The target is a DUF3168 domain-containing protein from Actinomyces sp.

Target sequence: MNAITQTRKLVQSRLREAELRAVDYEPDRLSTPQVVIGAGSPYLQQGETFSTDTLNLRLVCIAQNGPDYQVQRDIDEMIIKVTDVLAGIPQVQTYQVNAPMTLVAENFTAPAVEITTTITIERT

Starting nanobody, numbered sequentially rather than by an antibody scheme: QVQLQESGGGLVQAGGSLRLSCVASGRTLGDDHVVWFRQAPGKERKFVAAILDEVIDYAESVKGRFTISRDNAKNTVHLQMNSLKPEDTAVYYCHSYDENGNQKYWGKGTQVTVSS

Folding the sequences together gives this model.
């Protein structure tokens, strides 16, 4: 298992331990609420040492549709839970929470927030 | 219908060991995400250990004492519990997640009691 795959699975496992529905990206099927683990931009960068790189992940936290006040509360709860998980992973350098948005796809819309995170990975 | 069955619980003195097993019927666990939780009376269910493919994780309170492992030939996940403490007393549950991250299958639980 390569270091990128290991890291994505670790993040997935840690989010699920916090009772979040975390999955790797699946563009045609969602189960809200859900956290979709995607590639950040840039996805991989050279790290500070020859044997390390920096992996950037984009966590799309998708809430269930509902009344505005409930959606706002649900989004804030997801932000806290996800950032608490990231803060507990030693390899995580930083995270950033972007403004909440409406996720729009061909067959659905849903309230969402994007959390980006930078993670140190070891090569081989 | 898929069912998970826990076994290996019982009464043990502090410092002792137990080996729990989680066996699936009706489907192959394969590389599925399998998690052990425990629940003491009157307390919330708490994470213990997880295995997802080859990635393993432990709650801090059990790290170094418990070991999770997978035996795909027997369609079984094990939890080896060493150096047991009275605070480990709980009903232990295994469950697995589906491809969408839902907690899909739960076992009925196995009681672990650690006497001082």
């Amino acid at each position: 298992m390569n270091a990128i795959t290991q890291t994505r699975k670790l993040v997935q496992s840690r989010l699920r331990e916090a009772e979040l529905r975390a999955v790797d990206y699946e563009p045609d099927r969602l189960s809200t609420p859900q956290v979709v683990i995607g590639a950040g931009s840039p996805y991989l960068q050279q790290g500070e040492t020859f044997s390390t790189d920096t992996l950037n992940l984009r966590l799309v936290c998708i809430a269930q549709n509902g009344p505005d006040y409930q959606v706002q509360r649900d989004i804030d709860e997801m932000i806290i839970k996800v950032t608490d998980v990231l803060a507990g992973i030693p390899q995580v350098q930083t995270y950033q929470v972007n403004a909440p948005m409406t996720l729009v796809a061909e067959n659905f819309t849903a309230p969402a927030v994007e959390i980006t995170t930078t993670i140190t990975i070891e090569r081989t | 219908q898929v069912q998970l069955q826990e076994s290996g619980g019982g009464l043990v003195q502090a410092g002792g060991s137990l080996r729990l097993s989680c066996v699936a019927s009706g489907r192959t666990l394969g590389d599925d995400h399998v998690v052990w939780f425990r629940q003491a009376p009157g307390k919330e269910r708490k994470f213990v250990a997880a295995i997802l493919d080859e990635v393993i994780d432990y709650a801090e309170s059990v790290k170094g004492r418990f070991t999770i492992s997978r035996d795909n030939a027997k369609n079984t996940v094990h939890l080896q519990m060493n150096s047991l403490k009275p605070e480990d007393t709980a009903v232990y549950y295994c469950h697995s997640y589906d491809e969408n991250g839902n907690q899909k299958y739960w076992g009925k639980g196995t009681q672990v009691t650690v006497s001082s």

All structures and binding effects here are computed, so experiments might show something different.

## Step 1: L52E

Binder L52, in CDR2, rests against target K9 and Q12. Is L52E a predicted upgrade or downgrade for binding?

A downgrade. The binder docks differently, with E52 forming a salt bridge to target R16. The new charge pair probably cannot make up for leucine's nonpolar packing.

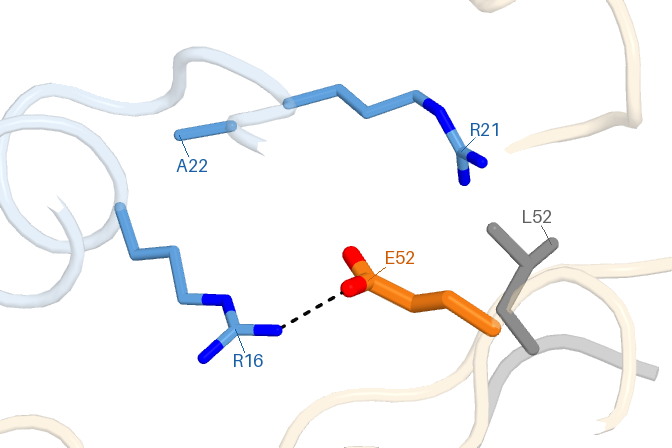
L52E near target R16, R21 and A22, with the old binder laid onto the new pose (old side chain gray, new orange, target residues blue). Dashes in these pictures mark polar contacts in a single prediction; the text goes by what most predictions agree on, which may be fewer bonds.

## Step 2: L52Q + D57N + E99R

Binder L52 touches target K9 and Q12, binder D57 pairs with target R14 beside E17, and binder E99 grazes target R16. Is L52Q + D57N + E99R expected to make the binder stick better?

No, predicted binding is far worse. No reliable pose emerges. Losing the leucine and the salt bridge may both matter, but their effects cannot be separated.

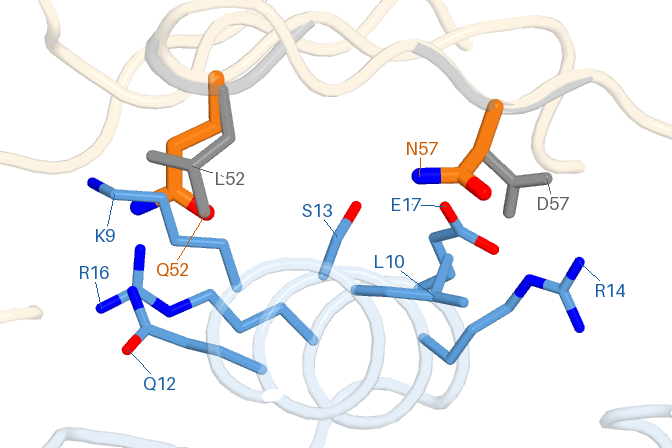
D57N and L52Q laid onto the earlier pose, near target K9, Q12, R14 and E17.

## Step 3: E99D + N100G + G101R

In the binder's CDR3, E99 brushes target R16, N100 target V23, and G101 target R16, R21 and V23. What is the predicted verdict on E99D + N100G + G101R?

Beneficial, and all three replacements carry forward. D99 forms a salt bridge with target R16 and a backbone hydrogen bond to target Y25, while G100 and R101 make no lasting contact. Binder V55 now touches target M1, and binder N102 hydrogen-bonds to target S31. The shorter acid may suit R16, though the loop could also be resettling.

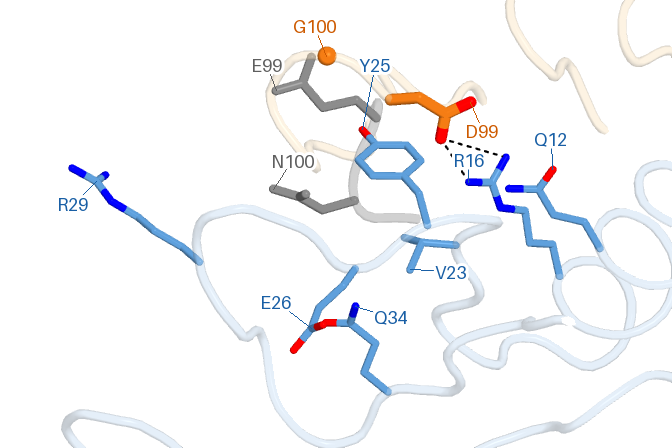
E99D and N100G, with target R16, V23 and Y25.

## Step 4: H33T + D99E

Binder H33, in CDR1, packs against and hydrogen-bonds to target S13 and R16, while binder D99 holds target R16 and Y25. Does H33T + D99E raise, lower or preserve predicted binding?

It lowers it sharply, leaving no dependable pose. Both replacements alter partners of target R16, which suggests that side-chain reach matters around this arginine.

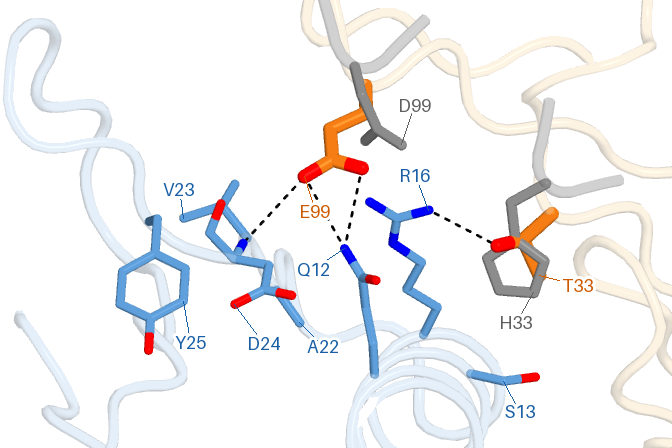
D99E and H33T, with target S13, R16 and Y25.

## Step 5: H33D + D57S + G100N

Binder H33 bonds to target S13 and R16, binder D57 pairs with target R14, and binder G100 has no steady partner. How does H33D + D57S + G100N alter the modelled interaction?

It is greatly diminished, and the binder cannot be placed with confidence. Removing the histidine ring and the salt bridge together plausibly loosens the hold on the target's helix.

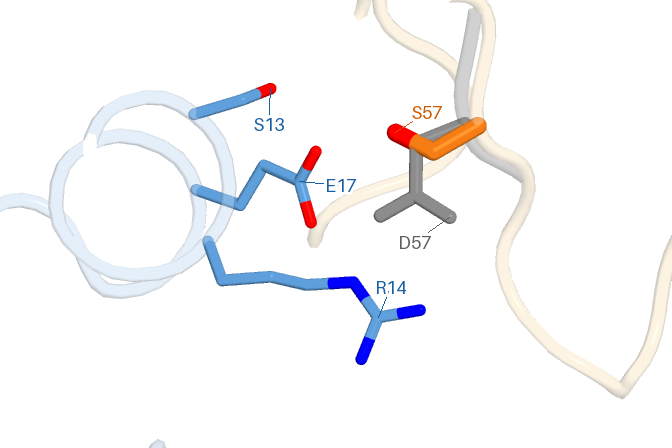
D57S laid onto the earlier pose, beside target S13, R14 and E17.

## Step 6: N102W

Binder N102 hydrogen-bonds to target R21 and S31. Where does N102W belong: predicted stronger binder, weaker binder or no change?

Weaker binder. W102 lies against target Y25 and P27, and binder V55 picks up target L10. The added packing apparently fails to repay the lost hydrogen bonds.

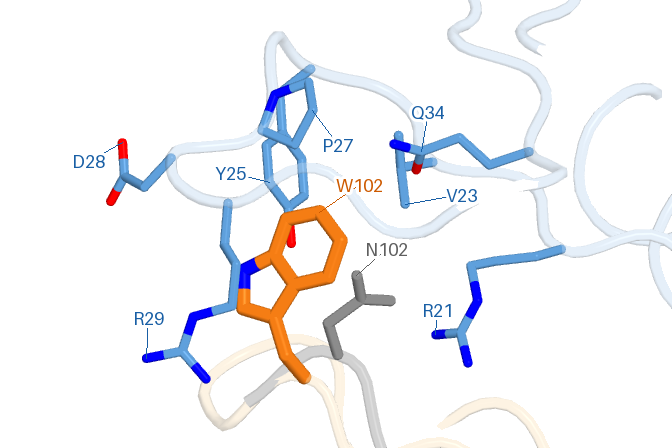
N102W among target R21, Y25 and P27.

## Step 7: Y97D + N102Y

Binder Y97 leans on target R16, and binder N102 bonds to target R21 and S31. Is Y97D + N102Y an expected upgrade or downgrade?

A large downgrade. D97 still touches target R16 and adds a salt bridge, while Y102 meets target P27 and R29 and bonds to the backbone of target D28. These contacts do not explain the drop, though losing the ring at 97 or the compact amide at 102 might.

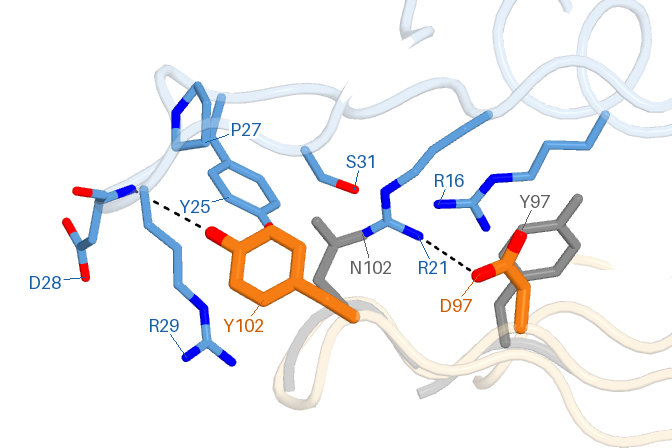
N102Y and Y97D, with target R16, P27, D28 and R29.

## Step 8: K104D

Binder K104 lies against target R21, bringing two positive charges together. Would you expect K104D to make the binder stick better?

Yes, predicted binding improves, and K104D joins the best design so far. D104 only grazes R21, so relief of repulsion is the likely reason. Binder N102 trades its bonds to target R21 for packing on target P27 and hydrogen bonds to target Q34 and the R29 backbone. Binder V55 leaves target M1.

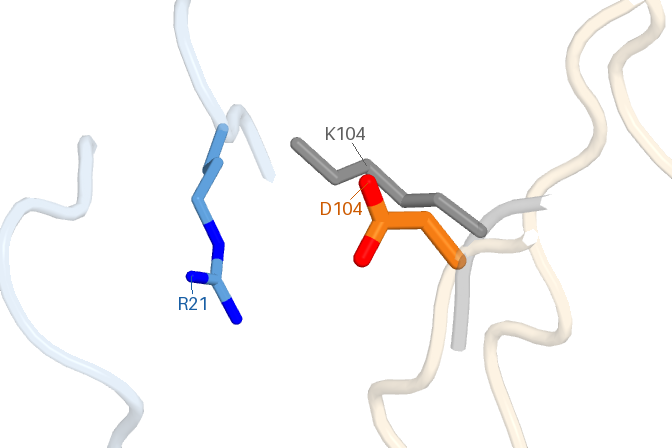
K104D beside target R21.

## Step 9: L52I + G100D + N102W

Binder L52 touches target K9 and Q12, binder G100 skims target Y25, and binder N102 engages target P27, R29 and Q34. What is the computed verdict on L52I + G100D + N102W?

Strongly detrimental. I52 makes only faint contacts, D100 has no steady partner, and W102 rests on target P27 and D28 without asparagine's hydrogen bonds. Losses in two loops may add up.

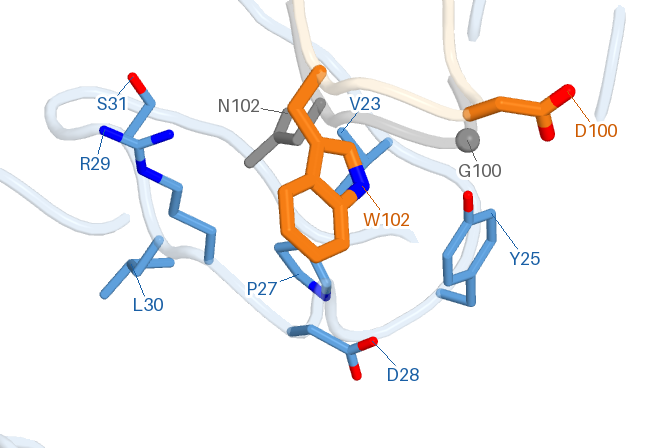
N102W and G100D, with target Y25, P27 and D28.

## Step 10: L52I + G100D

Binder L52 sits on target K9 and Q12, and binder G100 lightly meets target Y25. Does L52I + G100D raise, lower or preserve expected binding?

It lowers it. I52 only skims target K9, Q12, S13 and R16, and D100 brushes target Y25. The drop is smaller than in step 9, suggesting that tryptophan added to the harm there.

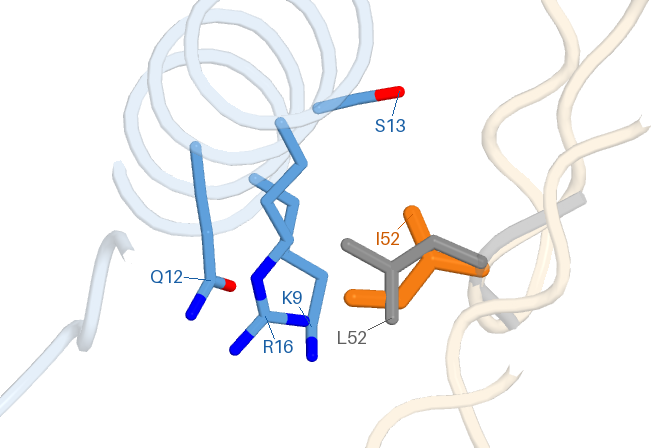
L52I, with target K9, Q12, S13 and R16.

## Step 11: L52I

Binder L52 packs against target K9 and Q12. How does L52I alone alter the predicted interaction?

It is diminished. I52 scarcely reaches target K9, Q12 and S13. Isoleucine is as nonpolar as leucine but branches nearer the backbone, so shape probably matters here.

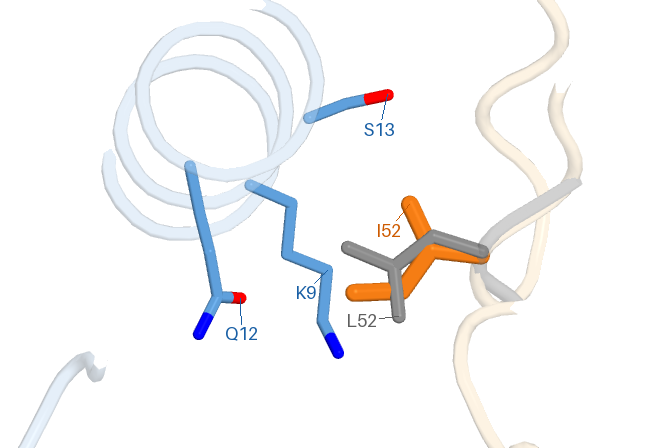
L52I beside target K9, Q12 and S13.

## Step 12: G100D + N102W + Q103D

Binder G100 grazes target Y25, binder N102 holds target P27, R29 and Q34, and binder Q103 has no stable contact. Does G100D + N102W + Q103D sort as a predicted stronger binder, weaker binder or no change?

Weaker binder. D100 lacks a steady partner, and D103 brushes target R21. W102 covers target V23, P27 and D28 and makes a backbone hydrogen bond to target R21. Losing the bonds to R29 and Q34 may outweigh these gains.

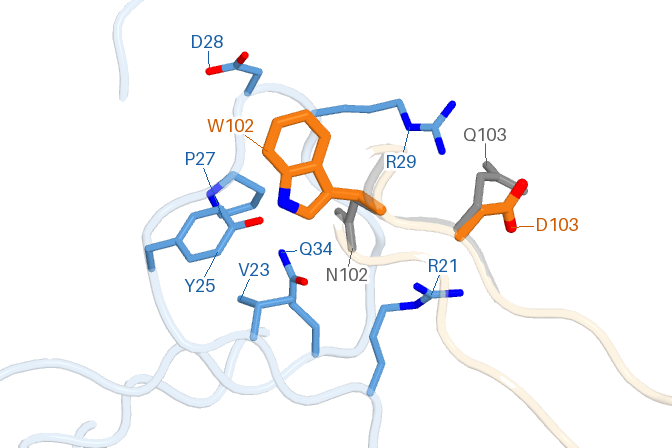
N102W and Q103D, with target R21, V23, P27 and D28.

## Step 13: L52I + R101G + N102W

Binder L52 meets target K9 and Q12, binder R101 has no lasting partner, and binder N102 contacts target P27, R29 and Q34. Is L52I + R101G + N102W a modelled upgrade or downgrade?

A downgrade. Binder G101 and W102 make backbone hydrogen bonds to target R21, as binder G100 does to target Y25, and W102 spreads over target P27, R29, L30 and S31. However, I52 makes little contact and binder D99 loses its salt bridge to target R16, which may cost more.

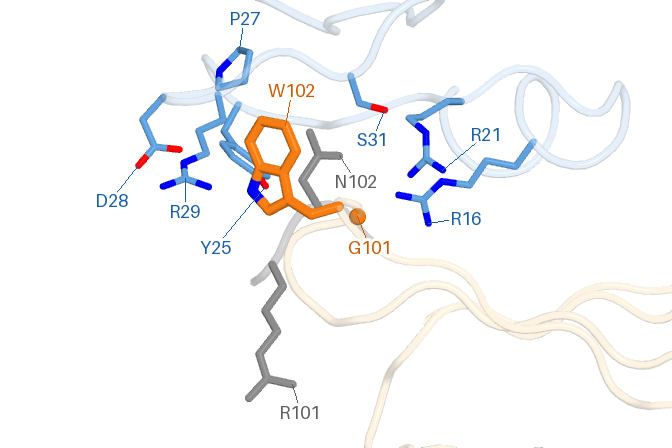
N102W and R101G, with target R21, P27, R29 and S31.

## Step 14: G100D + Q103D

Binder G100 just reaches target Y25, and binder Q103 touches nothing consistently. In your view, does G100D + Q103D help the binder stick?

Yes, predicted binding improves, and both replacements are kept. D100 has no steady contact, and D103 only brushes target R21 and R29. Binder R101 and N102 gain backbone hydrogen bonds to target R29 and R21, respectively. Extra negative charge may settle the loop near these arginines. Step 12 differed only by N102W, which points to tryptophan as the problem there.

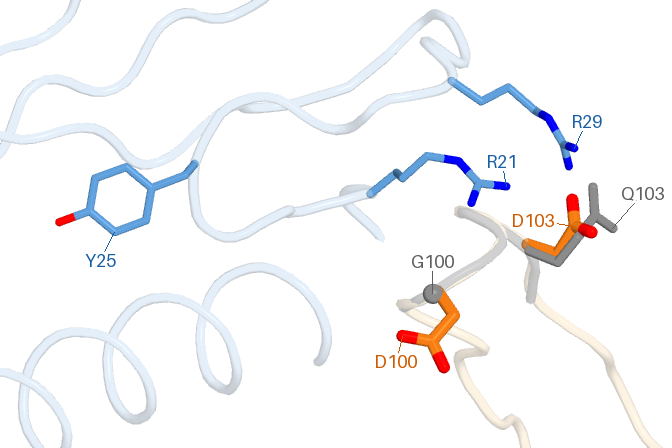
Q103D and G100D, with target R21, Y25 and R29.

## Step 15: D53W + Y97D + N102H

Binder D53 forms a salt bridge with target K9, binder Y97 rests on target R16, and binder N102 engages target R21, P27, R29 and Q34. What is the predicted verdict on D53W + Y97D + N102H?

Highly detrimental. W53 touches target M1 and K9 without the charge pair, while D97 gains one with target R16. H102 bonds to target R21 and D28 and touches R29, but lets go of Q34. Any of the three could contribute, and as in step 7, an extra salt bridge does not rescue the design.

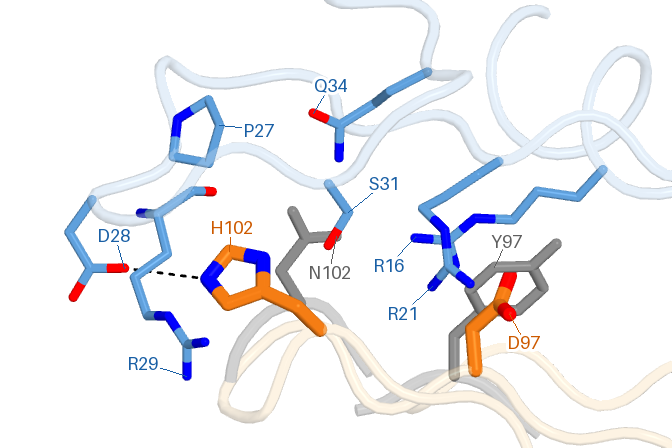
N102H and Y97D, with target R16, R21, D28 and R29.

## Step 16: N102R + D104S

Binder N102 contacts target R21, P27, R29 and Q34, and binder D104 now has a salt bridge to target R21. Does N102R + D104S raise, lower or preserve computed binding?

It lowers it. R102 keeps the backbone bond to target R21, lies on target Y25 and pairs with target D28, while S104 hardly reaches R21. The new charge pair seems not to offset the lost one and the missing hydrogen bonds.

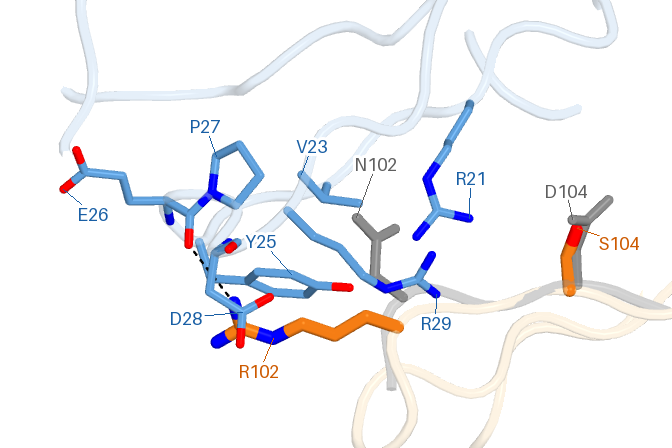
N102R and D104S, with target R21, Y25 and D28.

## What this target wants

The best design overall comes from step 14. It carries E99D + N100D + G101R + Q103D + K104D and is predicted to bind far better than the start, with a confidently modelled interface.

Final sequence: QVQLQESGGGLVQAGGSLRLSCVASGRTLGDDHVVWFRQAPGKERKFVAAILDEVIDYAESVKGRFTISRDNAKNTVHLQMNSLKPEDTAVYYCHSYDDDRNDDYWGKGTQVTVSS

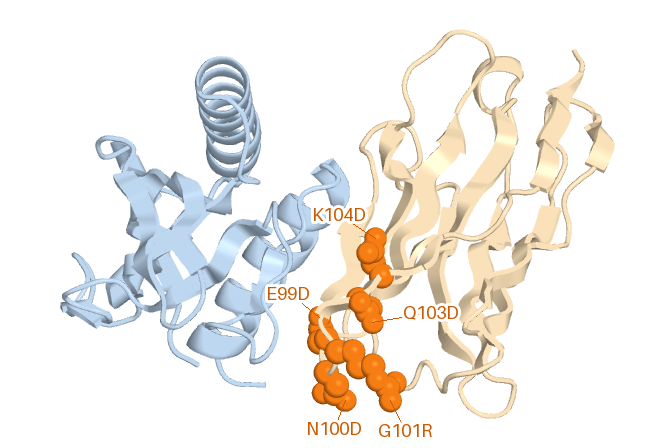
The final complex, with the target pale blue, the binder pale orange and side chains that differ from the start as orange spheres.

The predictions favor acids facing the target's positive residues: binder D53 at target K9, D57 at R14, D99 at R16 and D104 at R21. Of these, only D104 is tested alone. Binder D100 and D103 help as a pair despite little direct contact. In the framework, which is never varied, binder F37, F47 and A50 pack against target E17, and binder R45 pairs with target E19.

They also favor leucine at binder position 52, against target K9, and a compact, hydrogen-bonding asparagine at 102. Binder H33 and Y97 appear worth keeping as rings against target R16, although that evidence comes from combined replacements.

The predictions argue against lysine at binder position 104, glutamate or isoleucine at 52, and bulky side chains at 102. Above all, they discourage trading well-fitted contacts for an extra salt bridge or a broader patch of packing.